Antibody Fv variants against a GST N-terminal domain-containing protein

Target sequence (its residues carry no prefix): MKKKPEKYLELYQFEGCPYCHRAREKLSEMELTYIIHTVPQAQSERTELIKITGGPAGVPTLVDPNTNTVIADDDDKIIEYLEQQYAE

Starting Fv (heavy chain H: and light chain L:, each numbered sequentially): VH: QVQLEQSGAEVKKPGSSVKVSCKASGPNFNSFSYSWVRQAPGQGLEWMGRIYPLIGTANYAQKFQGRVTFTADKSTATSYMELRSLKSEDTAVYYCARLDNSESMRALTVWGLGTTVTVSS VL: DIVMTQSPLSLPVIPGEPASISCRSSQSLLYYGIVSVLDWYLQKPGQSPQLLIYLASNRFSGVPDRFSGSGSGTDFTLTISRVEAEDVGVYYCLQNGQDKSFTFGGGTKLEIK

Predicted structure:
């Protein structure tokens, strides 16, 4: 019964980012519900994201409140995490 | 100025195992993934797989599935590659390399100097 | 697995002349119609590989501007506009974004005539 998160996942992203697209596609394939946080294109303007990560301002960034996990700026790592945590 | 420091050369008998270490300098070990790449004498580069220290999982190239294990020790910022059931064709230089995945980059940007593993009877 | 094919296997060049190295993938490396996930590395004699080009066309920091990458999808080219003696070594392409597995090309040895 590990496939359904109790709290919504959160994804910091912007529409035109191809790595964000890959993360969104994976979340959709796994039928996971998530909240989109759209960030400014300029990394220096992503102040909320910087507070959450403690420094890194890149996207996509996944936040999982169910496990208190933040995966910053690495779509490959986000996908691996989702498969480990929520597949099957 | 990140450096990857690998353990020293090894001479092994067929059928045994080898474990090579790769220590990363600098902060944020968990922010990256680490790949292992080998090169047999006179041959090209061969990707073996990668480990994600933050998550604790690894992906292995199909050729090595079942024979190799990657581990990571967050407290020492060190990743390890263990190759089992060694054969003479496993004689090679083994490199670790740090993968920088980000919004602007996807590449093996930092390489260790390599660890020579010789398998001979 | 994606197969990466490089040509030529060996490339003798006269210093000051241009050089071109080809890399072809068995499947498209294009991410969502925007970027091709293809790297170029150089291994100089006796050294570890070093990154030259990432995402098909971006020069890594410190790489001279005589190196350029081009191509998209399945066909990629590394170009050296004027070869120098220090460019000797083996050049490898790498696909690093598809199927959770990375694949190197077989290598191209650049030599001075």
């Amino acid at each position: 019964m590990k496939k359904k998160p109790e709290k919504y996942l959160e994804l910091y992203q912007f529409e035109g980012c191809p790595y964000c697209h890959r993360a969104r596609e994976k979340l959709s394939e796994m039928e996971l519900t998530y909240i989109i946080h759209t960030v400014p294109q300029a990394q220096s303007e992503r102040t909320e994201l910087i507070k959450i990560t403690g420094g890194p301002a890149g996207v996509p960034t996944l936040v999982d409140p169910n496990t208190n996990t933040v995966i910053a700026d690495d779509d490959d790592k986000i996908i691996e995490y989702l498969e480990q945590q929520y597949a099957e | 100025q990140v450096q990857l420091e690998q353990s020293g050369a090894e001479v092994k008998k067929p059928g045994s195992s080898v474990k090579v270490s790769c220590k990363a300098s600098g902060p944020n070990f968990n922010s990256f993934s680490y790949s292992w790449v080998r090169q047999a004498p006179g041959q090209g580069l061969e990707w073996m797989g990668r480990i994600y220290p933050l998550i604790g999982t690894a992906n292995y190239a199909q050729k090595f599935q079942g024979r190799v294990t990657f581990t990571a020790d967050k407290s020492t910022a060190t990743s390890y590659m263990e190759l089992r059931s060694l054969k003479s064709e496993d004689t090679a230089v083994y490199y670790c390399a740090r993968l920088d995945n980000s919004e602007s980059m996807r590449a093996l940007t930092v390489w260790g100097l390599g660890t020579t593993v010789t398998v001979s009877s | 697995d994606i197969v990466m094919t490089q040509s030529p296997l060996s490339l003798p060049v006269i210093p000051g002349e241009p050089a071109s190295i080809s890399c072809r993938s068995s499947q498209s490396l294009l991410y969502y119609g925007i970027v091709s996930v293809l790297d170029w590395y150089l291994q100089k004699p006796g050294q570890s590989p070093q990154l030259l080009i990432y995402l098909a066309s971006n020069r890594f920091s410190g790489v001279p501007d005589r190196f350029s990458g081009s191509g998209s999808g399945t066909d990629f080219t590394l170009t050296i506009s004027r070869v120098e003696a220090e460019d000797v070594g083996v050049y490898y392409c790498l696909q690093n974004g598809q199927d959770k597995s990375f694949t190197f090309g077989g290598g191209t040895k650049l030599e001075i005539k």

Nothing here is measured in a lab; all structures and outcomes are computed predictions.

Should H:Tyr52Ile and H:Arg106Lys be adopted, the target is predicted to be held more tightly. In CDR-H2, the isoleucine keeps the tyrosine's packing against target Lys77 and Glu80 but gives up Asp76. In CDR-H3, the arginine formed salt bridges with Asp75 and Asp76 but sat near the positive Arg22. The lysine keeps Asp75, rests on Tyr19 and avoids that repulsion, which may help, though neither edit is tested alone. Nearby, H:Ile55 gains a backbone hydrogen bond to Gln84. This variant becomes the parent sequence.

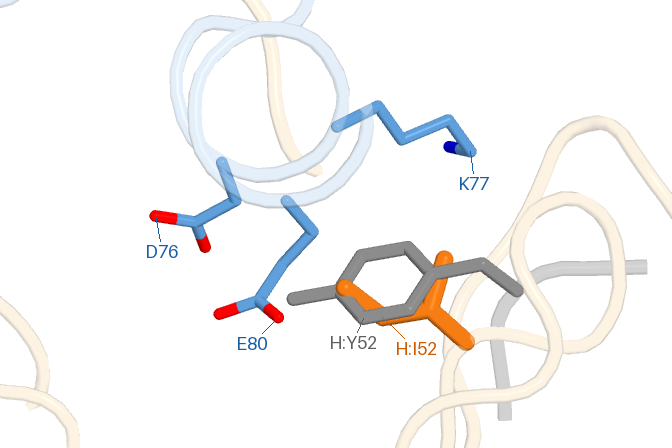
H:Tyr52Ile beside Asp76, Lys77 and Glu80, with the old side chain gray, the new one orange and target residues blue. Here and below, any dashes link polar atoms that lie close in one sampled model; the discussion ignores those that don't recur across predictions.

Change: H:Ile52Ser, H:Asn101Asp and L:Leu55Phe. Predicted hold on the target: far looser. No reliable pose emerges, so only the old contacts offer clues. H:Asn101, in CDR-H3, hydrogen-bonds to Asp74, Asp75 and Asp76, and an aspartate would probably be repelled there. Serine also removes most of the bulk of H:Ile52, while L:Leu55 only grazed Tyr19. The parent sequence stays.

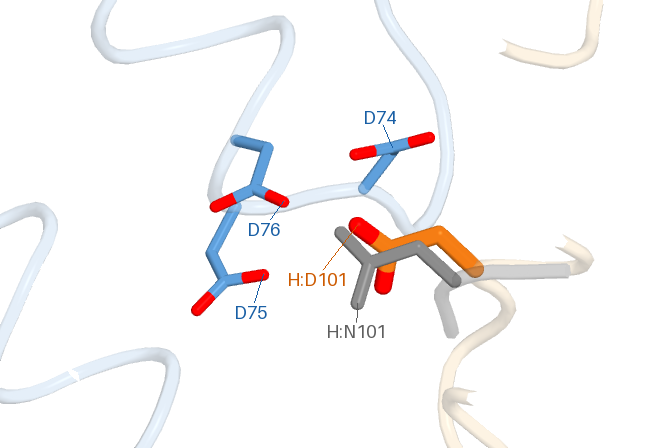
H:Asn101Asp, overlaid on the parent pose, with Asp74, Asp75 and Asp76.

Scored H:Thr57Tyr, L:Tyr32Ser and L:Ile34Phe. Predicted verdict: a large loss. In CDR-L1, L:Tyr32 lay across Pro18, His21, Arg22 and Glu25, hydrogen-bonding to the last. The short serine bonds to the Pro18 backbone but reaches neither Arg22 nor Glu25, and L:Phe34 loses the isoleucine's contact with Pro18. H:Tyr57 keeps the hydrogen bond to Glu80, so the thinner light-chain packing is the likelier cause. The edits are dropped.

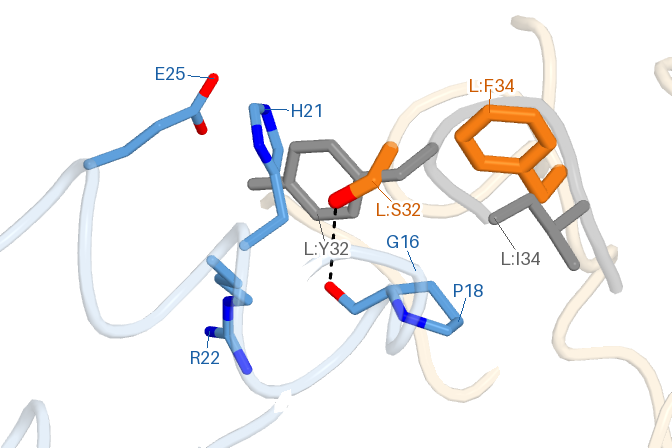
L:Tyr32Ser and L:Ile34Phe with Pro18, His21, Arg22 and Glu25.

Should H:Thr57Arg and H:Asn101Arg be adopted, the target is expected to be held far more weakly. Both arginines find salt bridges, H:Arg57 with Glu80 and H:Arg101 with Asp75 and Asp76. However, the asparagine's contact with Asp74 disappears, as do the hydrogen bond from L:Tyr31 to Asp75 and the packing of H:Ile55 on Gln84. Matching charge apparently cannot replace a compact fit. The parent sequence is unchanged.

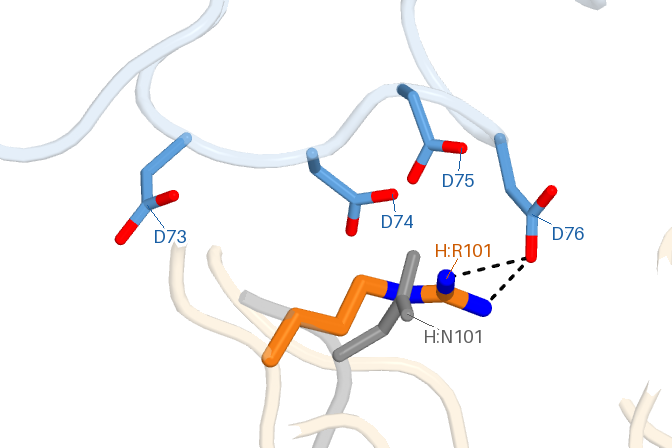
H:Asn101Arg beside Asp73, Asp74, Asp75 and Asp76.

Change: H:Asn101Val, H:Lys106Tyr and L:Tyr32Trp. Modelled hold on the target: far looser. The variant has no dependable pose. Valine cannot make the asparagine's side-chain hydrogen bonds, tyrosine cannot form the lysine's salt bridge with Asp75, and tryptophan lacks a hydroxyl for Glu25. Any of these could matter, and none is kept.

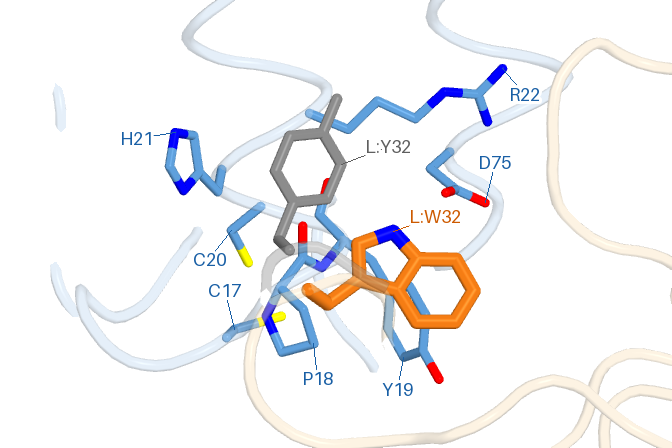
L:Tyr32Trp, overlaid on the parent pose, near Pro18, Tyr19, His21 and Arg22.

Scored H:Asn59Lys, L:Tyr31Phe and L:Val37Leu. Predicted verdict: a gain. In CDR-L1, the phenylalanine keeps the ring against Pro18, Tyr19 and Arg22 while shedding hydrogen bonds to Arg22 and Asp75. L:Leu37 just reaches Tyr19, and H:Lys59, like the asparagine, only brushes Glu80. H:Ile52 picks up Asp76, but H:Arg50 and L:Lys100 lose salt bridges. The contacts do not clearly explain the gain. All three edits enter the parent sequence.

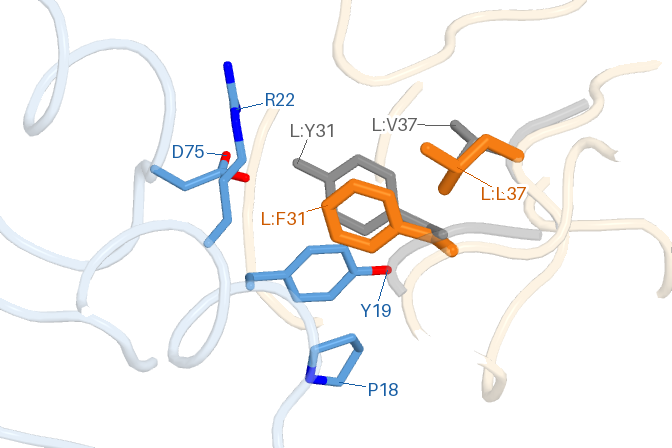
L:Tyr31Phe and L:Val37Leu with Pro18, Tyr19, Arg22 and Asp75.

Should H:Ile52Thr and H:Asn101Ile be adopted, the predicted hold becomes far weaker. No pose is trustworthy. The smaller, polar threonine replaces a side chain packed against Asp76, Lys77 and Glu80. Isoleucine puts hydrocarbon where an amide bonded to the aspartates, plausibly leaving them without partners. The parent sequence stands.

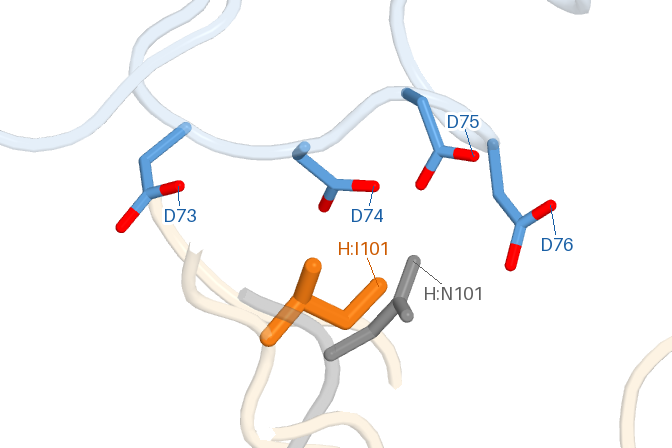
H:Asn101Ile facing Asp73, Asp74, Asp75 and Asp76.

Change: H:Glu103Gln and L:Phe31Tyr. Computed hold on the target: far looser. The pose becomes uncertain. In CDR-H3, H:Glu103 forms a salt bridge with Arg46 and hydrogen bonds with Gln43 and the Val59 backbone, while its own backbone bonds to Asp73. Glutamine keeps the shape but removes the charge. Since earlier parent sequences tolerated L:Tyr31, the lost charge is the stronger suspect, even though it sat near the negative Asp73. Neither edit is retained.

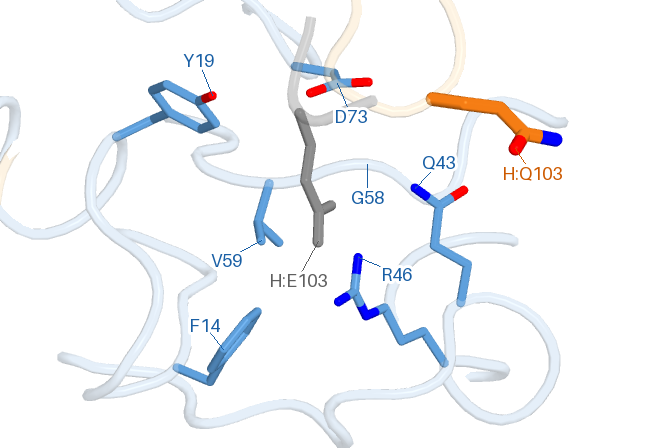
H:Glu103Gln, overlaid on the parent pose, with Gln43, Arg46, Val59 and Asp73.

Scored H:Ile55Val, H:Asn101Arg and L:Gln98Thr. Predicted verdict: a large loss. H:Val55 still packs against Glu80, Tyr81 and Gln84 but lacks the backbone bond to Gln84. H:Arg101 pairs with Asp76, loses Asp74 and Asp75, and approaches the like-charged Arg22, which may be costly. In CDR-L3, L:Thr98 loses the glutamine's contact with Arg22. The variant is set aside.

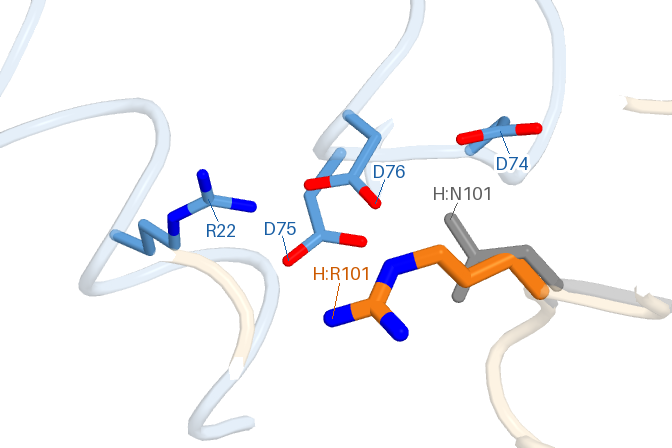
H:Asn101Arg with Arg22, Asp74, Asp75 and Asp76.

Should H:Asn30Gln and L:Tyr32Val be adopted, the target is predicted to be held far more weakly. In CDR-H1, position H:30 loses its backbone hydrogen bond to Lys77. L:Val32, like the earlier serine, covers only Pro18 and His21, suggesting that reach toward Arg22 and Glu25 matters. L:Ile34 also slips off Pro18, and H:Lys106 gains Asp76 but comes near Arg22. The parent sequence is kept.

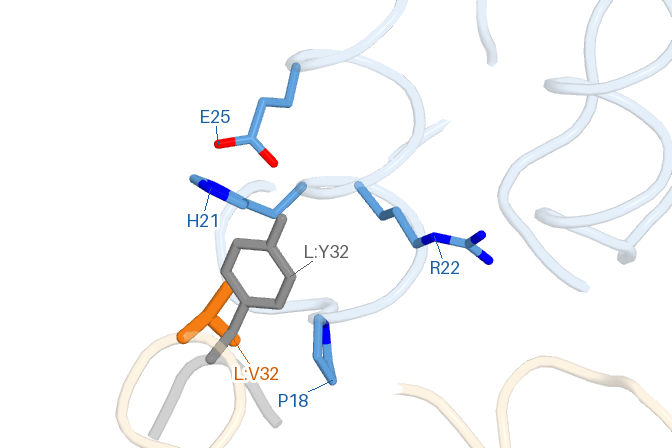
L:Tyr32Val beside Pro18, His21, Arg22 and Glu25.

Change: H:Asn101Asp, H:Glu103Met and L:Ile34Glu. Expected hold on the target: far looser. No convincing pose is found. Aspartate again faces the acidic loop and helix end, and methionine has no charge for Arg46, so both polar anchors of CDR-H3 are probably disturbed. L:Glu34 replaces a side chain resting on Pro18, but its share cannot be separated out. The edits are discarded.

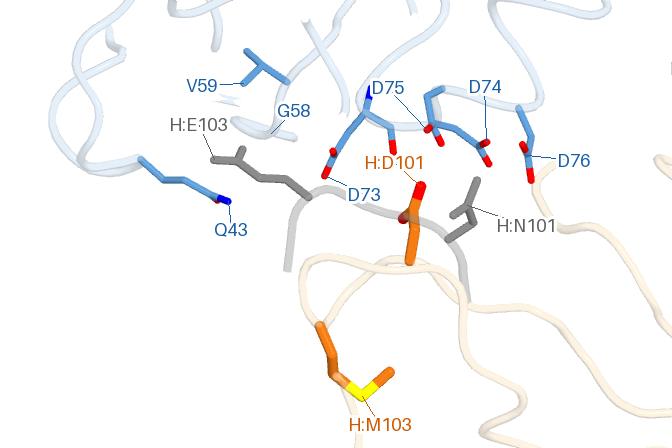
H:Asn101Asp and H:Glu103Met, overlaid on the parent pose, with Gln43, Val59 and Asp73 through Asp76.

Scored H:Leu54Val, H:Asn101Asp and L:Tyr32Gly. Modelled verdict: a large loss. The binder again lacks a settled pose. H:Leu54 only skimmed Lys77, so the likelier causes are the added negative charge among the aspartates and the removal of the whole L:Tyr32 side chain. The parent sequence carries on.

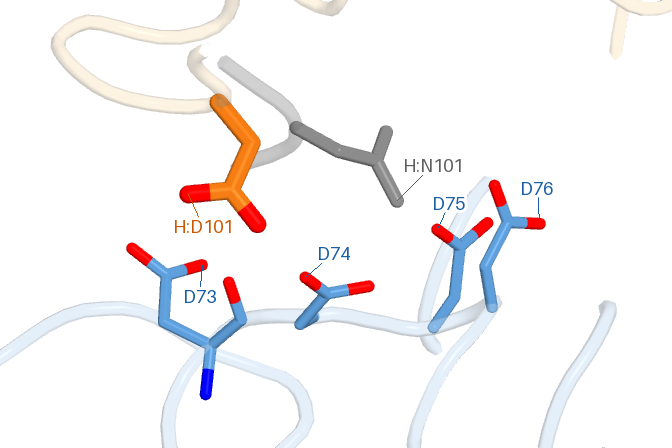
H:Asn101Asp, overlaid on the parent pose, among Asp73, Asp74, Asp75 and Asp76.

Should L:Ile34Glu, L:Asn96His and L:Gln98Ser be adopted, the predicted hold becomes tighter. L:Glu34 packs on Pro18 as the isoleucine did, so glutamate is acceptable here. In CDR-L3, position L:96 makes no lasting target contact before or after, and L:Ser98 lets go of Arg22. H:Glu103 gains Tyr19 but loses Gln43, and H:Asn101 loses its bond to Asp75. These shifts offer no clear reason for the improvement. This variant becomes the parent sequence.

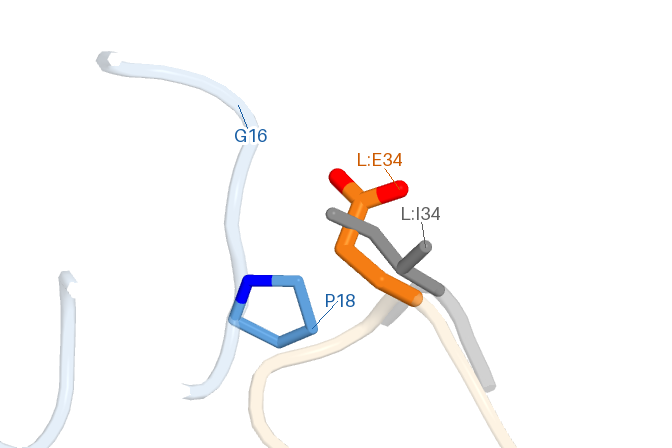
L:Ile34Glu next to Gly16 and Pro18.

Change: H:Leu54Ile, H:Glu103Leu and L:Tyr32Trp. Predicted hold on the target: far looser. The binder sits in a different pose, with H:Ile54 against Pro56 rather than near Ile71 and Lys77. H:Leu103 keeps none of the glutamate's contacts, consistent with a need for charge opposite Arg46. L:Trp32 touches His21 and Glu25 but leaves Pro18 and Arg22. None of the edits is carried forward.

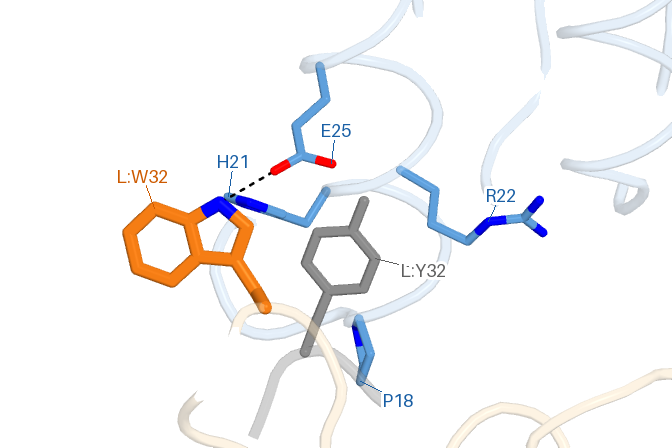
L:Tyr32Trp with Pro18, His21, Arg22 and Glu25.

Scored H:Phe32Glu and H:Ser33Ala. Computed verdict: a large loss. These CDR-H1 residues only graze Lys77 and Asp74, respectively. The glutamate forms no salt bridge with Lys77, and the alanine loses touch with the target. H:Asn30 also loses its backbone bond to Lys77, and H:Ile52 its packing on Glu80, so the original pair may support the shape of these loops. The parent sequence stays.

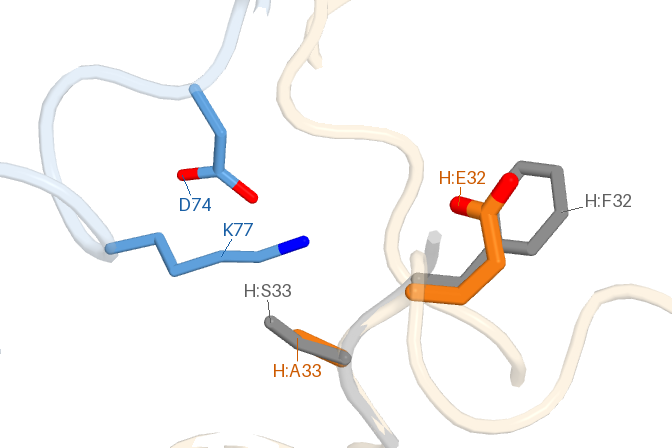
H:Phe32Glu and H:Ser33Ala near Asp74 and Lys77.

The best design is the current parent sequence, with a confidently modelled interface and far better predicted binding than the start. It carries H:Tyr52Ile, H:Asn59Lys, H:Arg106Lys, L:Tyr31Phe, L:Ile34Glu, L:Val37Leu, L:Asn96His and L:Gln98Ser.

Final sequence: VH: QVQLEQSGAEVKKPGSSVKVSCKASGPNFNSFSYSWVRQAPGQGLEWMGRIIPLIGTAKYAQKFQGRVTFTADKSTATSYMELRSLKSEDTAVYYCARLDNSESMKALTVWGLGTTVTVSS VL: DIVMTQSPLSLPVIPGEPASISCRSSQSLLFYGEVSLLDWYLQKPGQSPQLLIYLASNRFSGVPDRFSGSGSGTDFTLTISRVEAEDVGVYYCLQHGSDKSFTFGGGTKLEIK

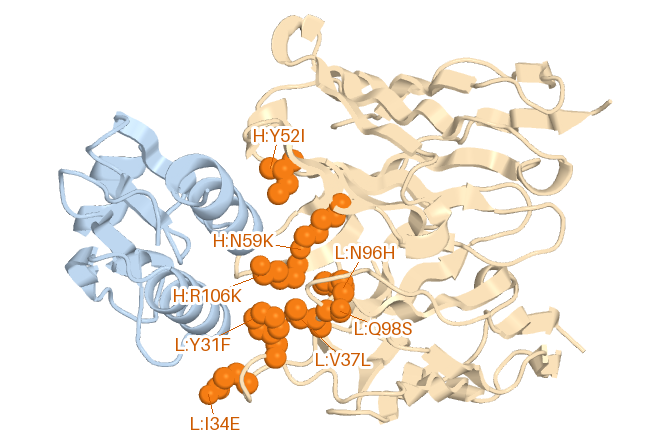
The whole final complex, with the target pale blue, the binder pale orange and side chains that differ from the start as orange spheres.

For this target, the predictions favor a small neutral amide at H:101 for Asp74 and Asp76, glutamate at H:103 for Arg46 and the Val59 backbone, and lysine at H:106 for Asp75. The helix bearing Pro18 through Glu25 is best covered by rings, phenylalanine at L:31 and tyrosine at L:32. Along the helix from Lys77 to Gln84, the favored arrangement is isoleucine at H:52 and H:55, threonine at H:57 for Glu80, and an intact CDR-H1 whose backbone bonds to Lys77.

The predictions argue against charged or hydrophobic residues at H:101, neutral ones at H:103, smaller residues or tryptophan at L:32, and small polar ones at H:52. Extra salt bridges do not guarantee a better result. Because every variant combines edits, these preferences are inferences, firmest at H:101, H:103 and L:32, where several different replacements all accompany large predicted losses.